# Fitting a nanobody to a DUF1828 protein

A phenylalanine on a helix, beside a methionine and ringed by polar side chains, marks this site on a DUF1828 domain-containing protein from Limosilactobacillus.

Target: MKPTQELLSSVAQFFNASLQPSTTNADEIVTPLTDFIGDNINIYLSKLSAQQIQLDDDGYTLDNLSLMGIALSDTRKQIVKQICNQYQVTLSDDGVLYVKGSLSNFPLMKLNLTSAMLKIGDLYFTQRARVKNMFVEDVVAELKRSDLGGIPSSFQERTGIEYRYPYVVPQRQTHPLKVVDVINNLTNGIMMQSAFQFNDIRDNAEFDYRQPKFLLIYNDQMASPSKSALQIASDTGITPLPFSSKTAIEQALAE

Starting nanobody: EVQLLESGGGEVQPGGSLRLSCAASGFTFSDSYMSWYRQAPGKQREWVSTIFYKGQSFYAESVKGRFTISRDNAKNTLYLQMSSLRAEDTAVYYCATIDPRRRQDRDDVEMYWGQGTLVTVKP

Folding the sequences together gives this model.
């Protein structure tokens, strides 16, 4: 029977055979780990002094998330910070994950850095609904500061399907019902679907004082709406509002 | 099972007219909105026109006043009447819709497309 220690030793032999310096960059280490797109994870070694080294990712981890459309909101920055703290890794102002230590600490430094890189990279595998929810939560938090008493609400369409909106300001004698939709990635298809839904609400509800206002707050750091999307909004009475324009949002909500 | 079949494409002189048709099946046509898109050689597919179930219609600026979208709910058929055609209108024209059963999913929009019909406006 092989003792447990002999089995554990085979892990070390595997890594010795699979960890290699890059053939094209001597300061680069090619690991056997793969990222979310299937590429090998590479880390970089820098000598700081005779006894001190740095390992880093050259900003690869956060750059890949950005290239895949995952913007680093304040909420996501906090998640990244928590992961970095868990693995004793530092995030630079330039978006570089790094760890510093002595030569004798290299194995632990490598493990911590690569573990942080993998866990942060897994933000890509969060479902699109989770990424959308983070943006929706950021927008709703901002809207709550206006103290207009908006709440999540839903409306039924003529076929019985329920439309849910994250922020609805109730109709009052002097102010219309305001239905706010929040869209992280505003495409022509999503704009057309929102226009259809708002038109259905308009057609099937009775409004005692004023016609409802339909506002669509979108993540302008994720995408810019096309000229066609803006024309659809204009033709259907939807007010598209980039989230970066806080003043326009406040003005639209005050009316 | 959504099926969309375009027809009516062909060659036409500048200033001419064509009428495109799209036969639809596999969904409740009268409950949906219908769209036309087009794709010129070497370019991205672009939106042309949309019509809602009550007949409200919308047009891209490049075709406004020249194209008319219409629908016949009894025949499950979408139409595009094109007039005053120009060389830049040369493209493959596609009809498209959304599956009405997935309208409650606000973070994902699945479009259904036909195979397209070619319109060529001679230079």
């Amino acid at each position: 029977m092989k003792p447990t220690q002999e089995l554990l030793s085979s892990v070390a032999q595997f890594f010795n055979a699979s960890l290699q310096p890059s053939t094209t960059n001597a300061d680069e280490i090619v690991t056997p780990l793969t990222d979310f797109i299937g590429d090998n994870i590479n880390i970089y070694l820098s000598k700081l002094s005779a006894q001190q080294i740095q390992l880093d990712d050259d900003g690869y981890t956060l750059d890949n998330l950005s290239l895949m459309g995952i913007a680093l909101s304040d909420t996501r920055k906090q998640i990244v910070k928590q992961i970095c703290n868990q693995y004793q890794v530092t995030l630079s102002d330039d978006g570089v994950l790094y760890v510093k230590g002595s030569l004798s600490n290299f194995p632990l430094m490598k493990l911590n850095l690569t573990s942080a890189m993998l866990k942060i990279g897994d933000l890509y595998f969060t479902q699109r609904a989770r990424v959308k929810n983070m943006f929706v939560e950021d927008v709703v938090a901002e809207l709550k500061r206006s103290d207009l008493g908006g709440i999540p609400s839903s409306f039924q369409e003529r076929t019985g399907i329920e439309y849910r909106y994250p922020y609805v300001v109730p109709q009052r004698q002097t102010h219309p019902l305001k239905v706010v939709d929040v869209i992280n990635n505003l495409t022509n298809g999503i704009m057309m679907q929102s226009a259809f839904q708002f038109n259905d609400i308009r057609d099937n509800a009775e409004f005692d004082y004023r016609q409802p206002k339909f506002l669509l707050i979108y993540n302008d750091q994720m995408a810019s709406p096309s000229k066609s999307a803006l024309q659809i909004a204009s033709d259907t009475g939807i007010t598209p509002l980039p989230f970066s324009s806080k003043t326009a949002i406040e003005q639209a909500l005050a009316e | 099972e959504v099926q969309l079949l375009e027809s009516g494409g062909g060659e036409v002189q500048p200033g001419g007219s064509l009428r495109l048709s799209c036969a639809a099946s596999g969904f409740t046509f009268s409950d949906s909105y219908m769209s036309w898109y087009r794709q010129a050689p070497g370019k991205q597919r672009e939106w042309v026109s949309t019509i809602f179930y009550k007949g409200q219609s919308f047009y891209a600026e490049s075709v406004k006043g020249r194209f008319t979208i219409s629908r016949d709910n009894a025949k499950n058929t979408l139409y595009l009447q094109m007039s005053s055609l120009r060389a830049e209108d040369t493209a493959v024209y596609y009809c498209a819709t959304i599956d009405p059963r997935r309208r409650q999913d606000r973070d994902d929009v699945e479009m259904y497309w036909g195979q397209g019909t070619l319109v060529t406006v001679k230079p």

All structures, and every verdict on whether an edit helps, harms or preserves binding, are computed rather than measured. Numbering is sequential along each chain; residues numbered above 123 here are the target's, and the rest are the binder's. Each round edits the reference, the best design so far.

## Round 1

Problem: What do p.Phe58His in CDR2 and p.Val109Thr in CDR3 do?

Solution: The variant ranks lower. His58 retains contact with target Asp235 and Thr236, adding hydrogen bonds to Asp235, while Thr109 leaves Gly189 and Ile190. The new bonds may not repay lost hydrophobic contact.

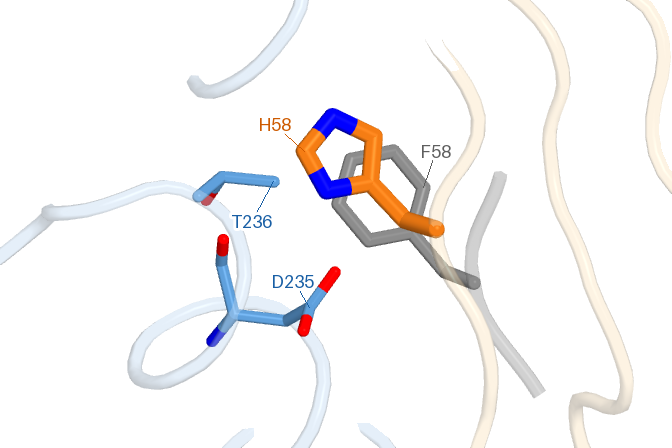
Edit p.Phe58His, old side chain gray and new orange, with target Asp235 and Thr236 in blue. Each close-up shows one of several predicted models, with close polar atoms joined by dashes; only those that persist from model to model count as bonds in the text.

## Round 2

Problem: How do p.Arg103Ser and p.Asp107Phe in CDR3 fare?

Solution: Their predicted effect is negative. Ser103 gives up faint contacts with target Gln193 and Gln197. Phe107 adds Val131 and Asn184 to its contacts, but removes a negative charge that probably suits neighbouring Lys132.

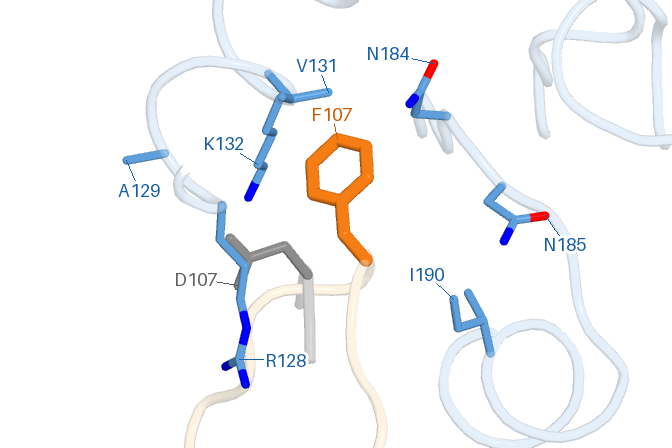
Edit p.Asp107Phe near target Val131, Lys132 and Asn184.

## Round 3

Problem: What follows from p.Gln56Leu and p.Phe58Arg in CDR2?

Solution: The design ranks far lower and cannot be placed reliably. In the reference, Gln56 only grazes the target, whereas Phe58 rests against Asp235 and Thr236, making the lost ring the likelier cause.

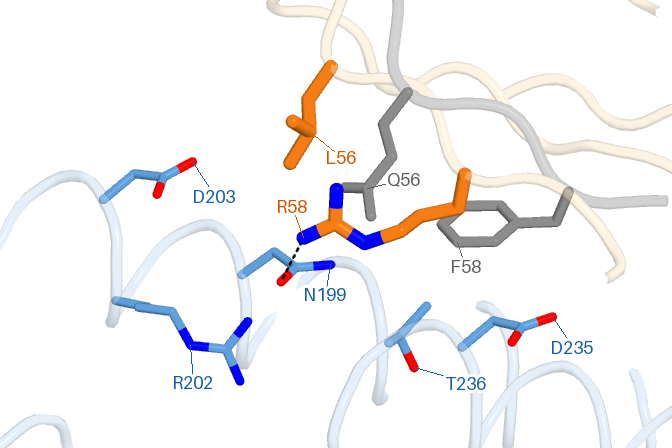
Edits p.Gln56Leu and p.Phe58Arg near target Asn199, Asp235 and Thr236.

## Round 4

Problem: What if p.Phe58Arg accompanies p.Ile98Thr in CDR3?

Solution: The pair comes out far behind in the prediction, without a dependable pose. The original Ile98 only skims target Gly189 and Gln193. Suspicion again falls on Arg58, though it is never tested alone.

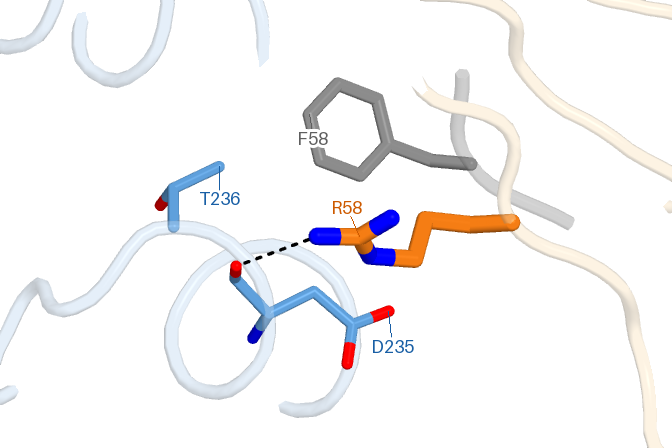
Edit p.Phe58Arg beside target Asp235 and Thr236.

## Round 5

Problem: How do p.Phe52Tyr in CDR2 and p.Pro100Asp in CDR3 perform?

Solution: The predicted effect is strongly negative, and the pose is uncertain. Phe52 normally meets target Met192, Ala195, Phe196 and Asn199, a largely nonpolar patch that may disfavor a hydroxyl. Replacing proline near Ile161 could also loosen CDR3.

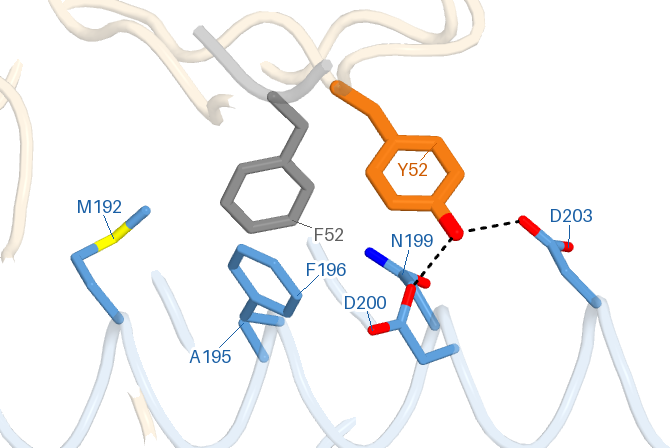
Edit p.Phe52Tyr with target Met192, Ala195, Phe196 and Asn199.

## Round 6

Problem: What about p.Asp31Phe in CDR1 with p.Arg106Val and p.Asp107Trp in CDR3?

Solution: This combination ranks much lower, and no trustworthy complex emerges. Hydrophobic replacements cannot reproduce the salt bridges from Asp31 to target Arg158 and from Arg106 to target Asp181, which plausibly explains the drop.

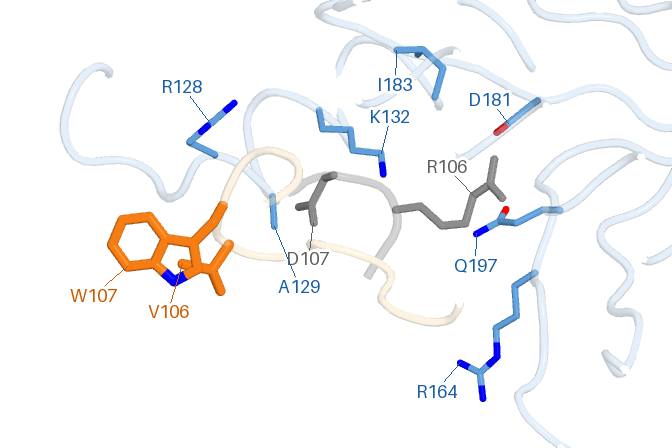
Edits p.Arg106Val and p.Asp107Trp, laid onto the earlier pose, near target Lys132 and Asp181.

## Round 7

Problem: Where do p.Arg102Ser and p.Arg106Trp in CDR3 leave the design?

Solution: It comes out behind in the prediction. Ser102 brushes target Gln193. Trp106 turns toward Arg128, Val131 and Asn184, abandoning arginine's Asp181 salt bridge and hydrogen bonds to Gln197 and the Arg164 backbone, apparently a poor exchange.

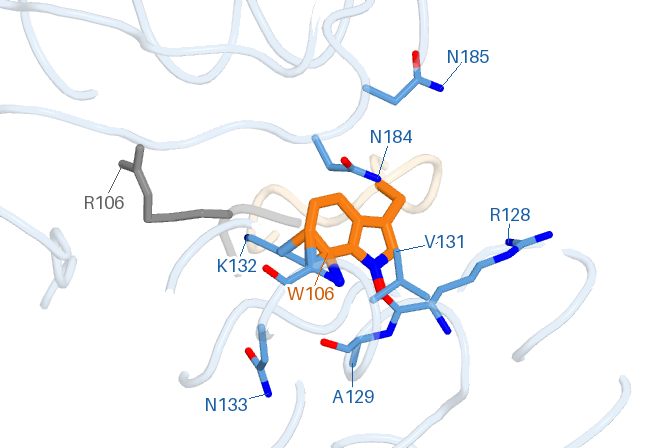
Edit p.Arg106Trp near target Arg128, Val131 and Asn184, with the old binder overlaid.

## Round 8

Problem: What happens with p.Phe52Val and p.Tyr59Asn in CDR2?

Solution: The result ranks lower. Position 59 remains marginal at target Gln231, while valine loses phenylalanine's hold around Met192 and Phe196, probably because it is too short.

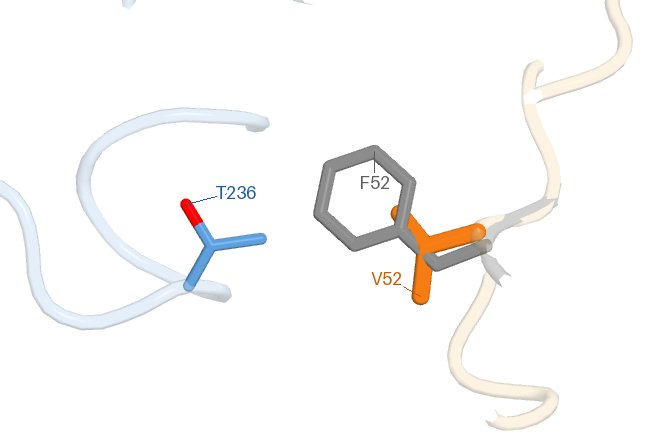
Edit p.Phe52Val near target Thr236, with the old binder overlaid.

## Round 9

Problem: How do p.Ser32Asp in CDR1 and p.Asp108Tyr in CDR3 fare?

Solution: The design ranks higher, and both edits carry forward. Their own contacts explain little: Asp32 grazes target Arg158 and Phe196, and Tyr108 has no stable partner. The benefit may be indirect, as binder Gln104 gains contact with Tyr163 and a backbone hydrogen bond to Gln197, while Asp107 forms a salt bridge with Lys132.

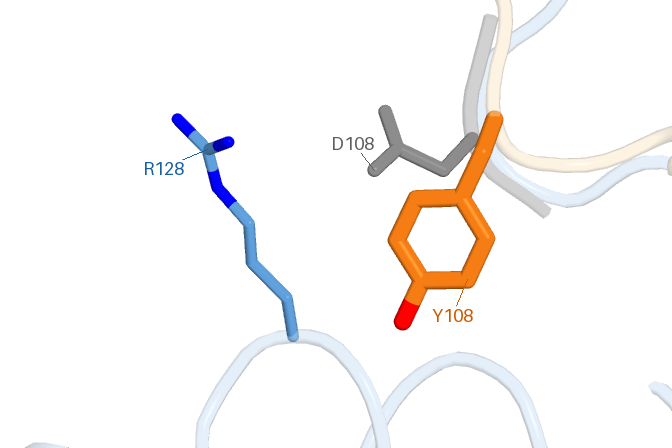
Edit p.Asp108Tyr near target Arg128.

## Round 10

Problem: What do p.Asp31Trp in CDR1 and p.Gln104Met in CDR3 do?

Solution: Their predicted effect is negative. Trp31 forfeits the salt bridge and backbone hydrogen bond to target Arg158. Met104 keeps Ile161 but loses Tyr163 and Gln197. Either loss of polar bonding could matter.

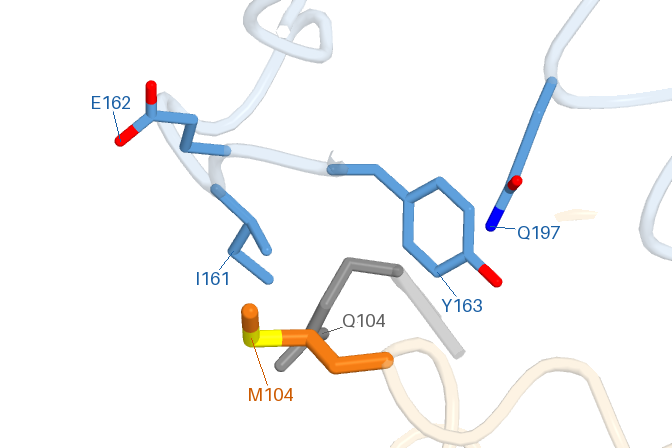
Edit p.Gln104Met with target Ile161, Tyr163 and Gln197.

## Round 11

Problem: How does p.Phe58Ser combine with p.Gln104Tyr?

Solution: The pair ranks lower. Ser58 hydrogen-bonds to target Asp235 but no longer reaches Thr236, and Tyr104 leaves Ile161 and Tyr163. The binder shifts, and Asp31 loses its bonds to Arg158; new contacts elsewhere seem insufficient.

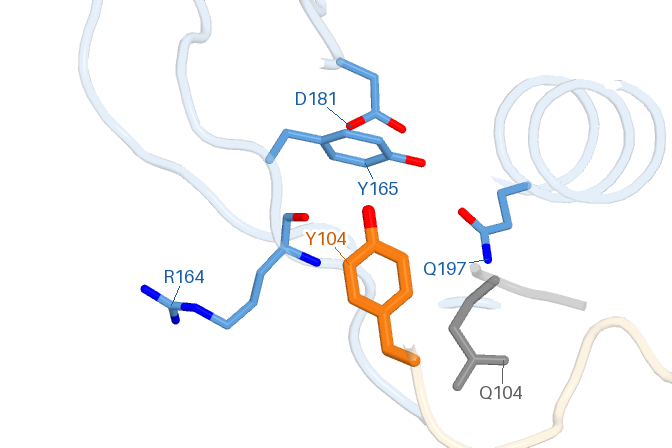
Edit p.Gln104Tyr near target Asp181 and Gln197, with the old binder overlaid.

## Round 12

Problem: What comes of p.Phe52Ala and p.Gln104Asn?

Solution: The variant falls far behind in the prediction, its placement unresolved. Alanine probably leaves the patch around target Phe196 uncovered, and the shorter asparagine may miss Ile161 and Tyr163.

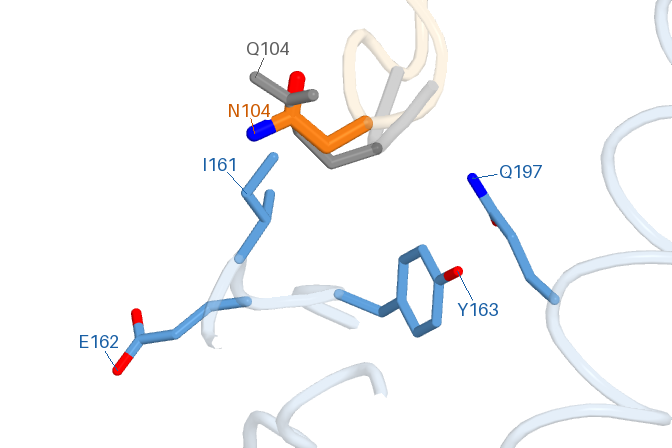
Edit p.Gln104Asn with target Ile161, Tyr163 and Gln197.

## Round 13

Problem: What about p.Phe52Trp and p.Tyr53Pro in CDR2?

Solution: The predicted effect is positive, and both join the reference. Trp52 keeps phenylalanine's partners and also reaches target Thr236. Pro53 stays against Phe196 but sheds tyrosine's Arg158 contact and hydrogen bonds to Asp200 and Asn204. Broader aromatic coverage may outweigh those losses, though neither edit is isolated.

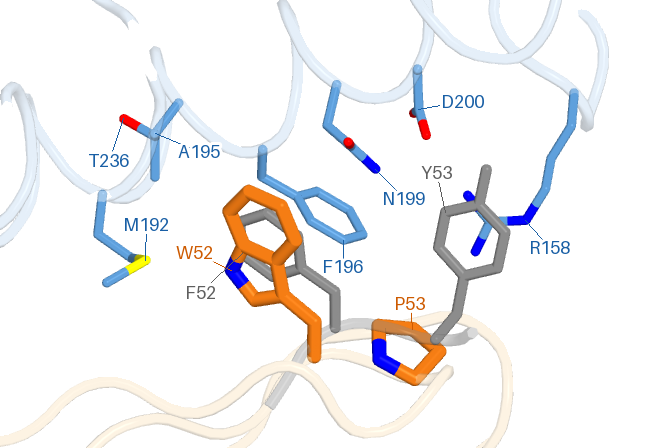
Edits p.Phe52Trp and p.Tyr53Pro with target Met192, Phe196 and Thr236.

## Round 14

Problem: What follows from p.Asp32Tyr in CDR1 with p.Ile98Leu and p.Arg102Ser in CDR3?

Solution: The design comes out ahead in the prediction and becomes the reference. Tyr32 makes no lasting contact, and Leu98 meets target Gln193 as isoleucine does. Where arginine merely brushes Gln193, Ser102 hydrogen-bonds through its backbone to Gln193 and Gln197. The pose shifts, and the backbones of binder Tyr59 and Glu61 bond to Gln231, suggesting a better overall seating.

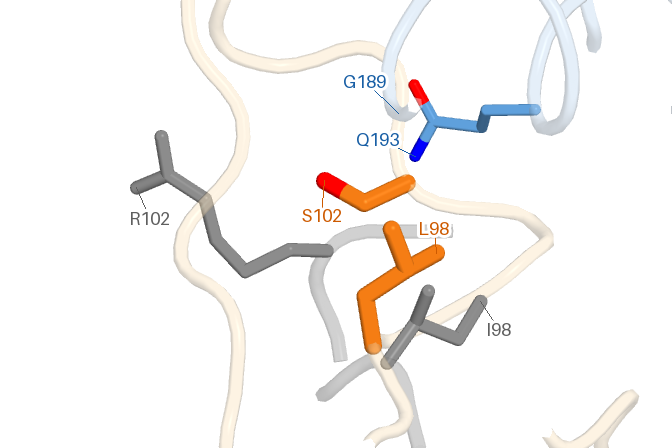
Edits p.Ile98Leu and p.Arg102Ser with target Gly189 and Gln193.

## Round 15

Problem: How do p.Gln56Glu and p.Arg103Thr perform?

Solution: The variant ranks about level, so the reference stays. Position 56 still lacks a stable partner. Thr103 retains only target Tyr163, losing Tyr165, the Asp181 salt bridge and hydrogen bonds to Arg164 and Gln197. Binder Arg106 gains a bond to Gln197, which may partly compensate.

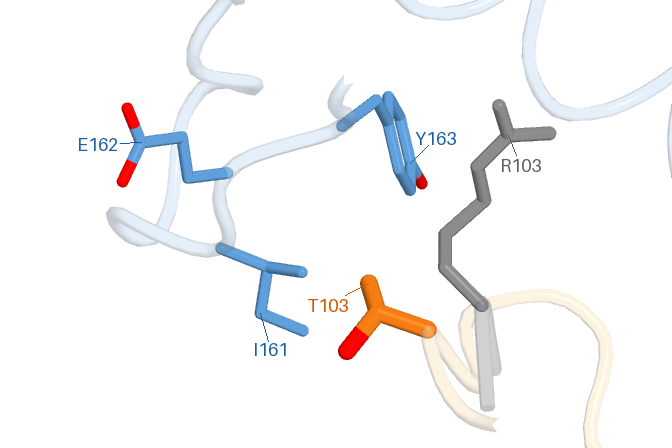
Edit p.Arg103Thr near target Ile161 and Tyr163, with the old binder overlaid.

## What the target wants

The best design comes from round 14, includes the edits of rounds 9 and 13 except that Tyr32 replaces Asp32, and ranks far higher than the start.

Final nanobody: EVQLLESGGGEVQPGGSLRLSCAASGFTFSDYYMSWYRQAPGKQREWVSTIWPKGQSFYAESVKGRFTISRDNAKNTLYLQMSSLRAEDTAVYYCATLDPRSRQDRDYVEMYWGQGTLVTVKP

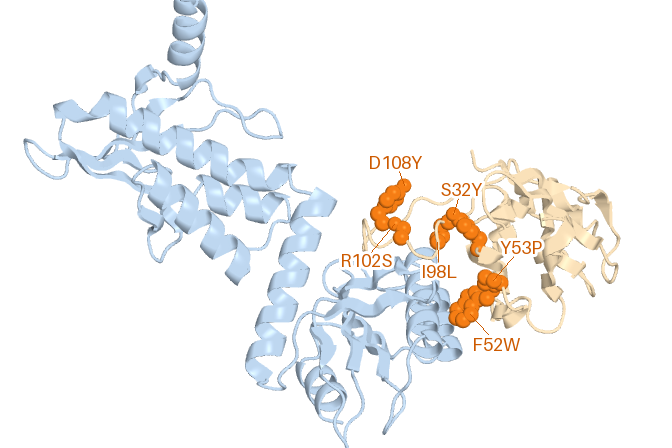
The final complex, target pale blue and binder pale orange, with changed side chains as orange spheres.

The predictions favor aromatic cover around target Met192 and Phe196, supplied by binder Tyr33, Trp52 and Phe58. Nonpolar Trp47 and Val109 extend the interface to target Ile232 and Ile190.

In CDR3 they favor complementary charges: Arg101 facing target Glu157 and Asp200, Arg106 facing Asp181, and Asp105 and Asp107 near Lys132. The loop's backbone bonds to Gln193 and Gln197, while Arg103 appears replaceable.

They disfavor small side chains at binder position 52, polar ones at 58, and hydrophobic replacements for Asp31, Arg106 or Asp107. Because every round combines edits, each of these preferences remains an inference.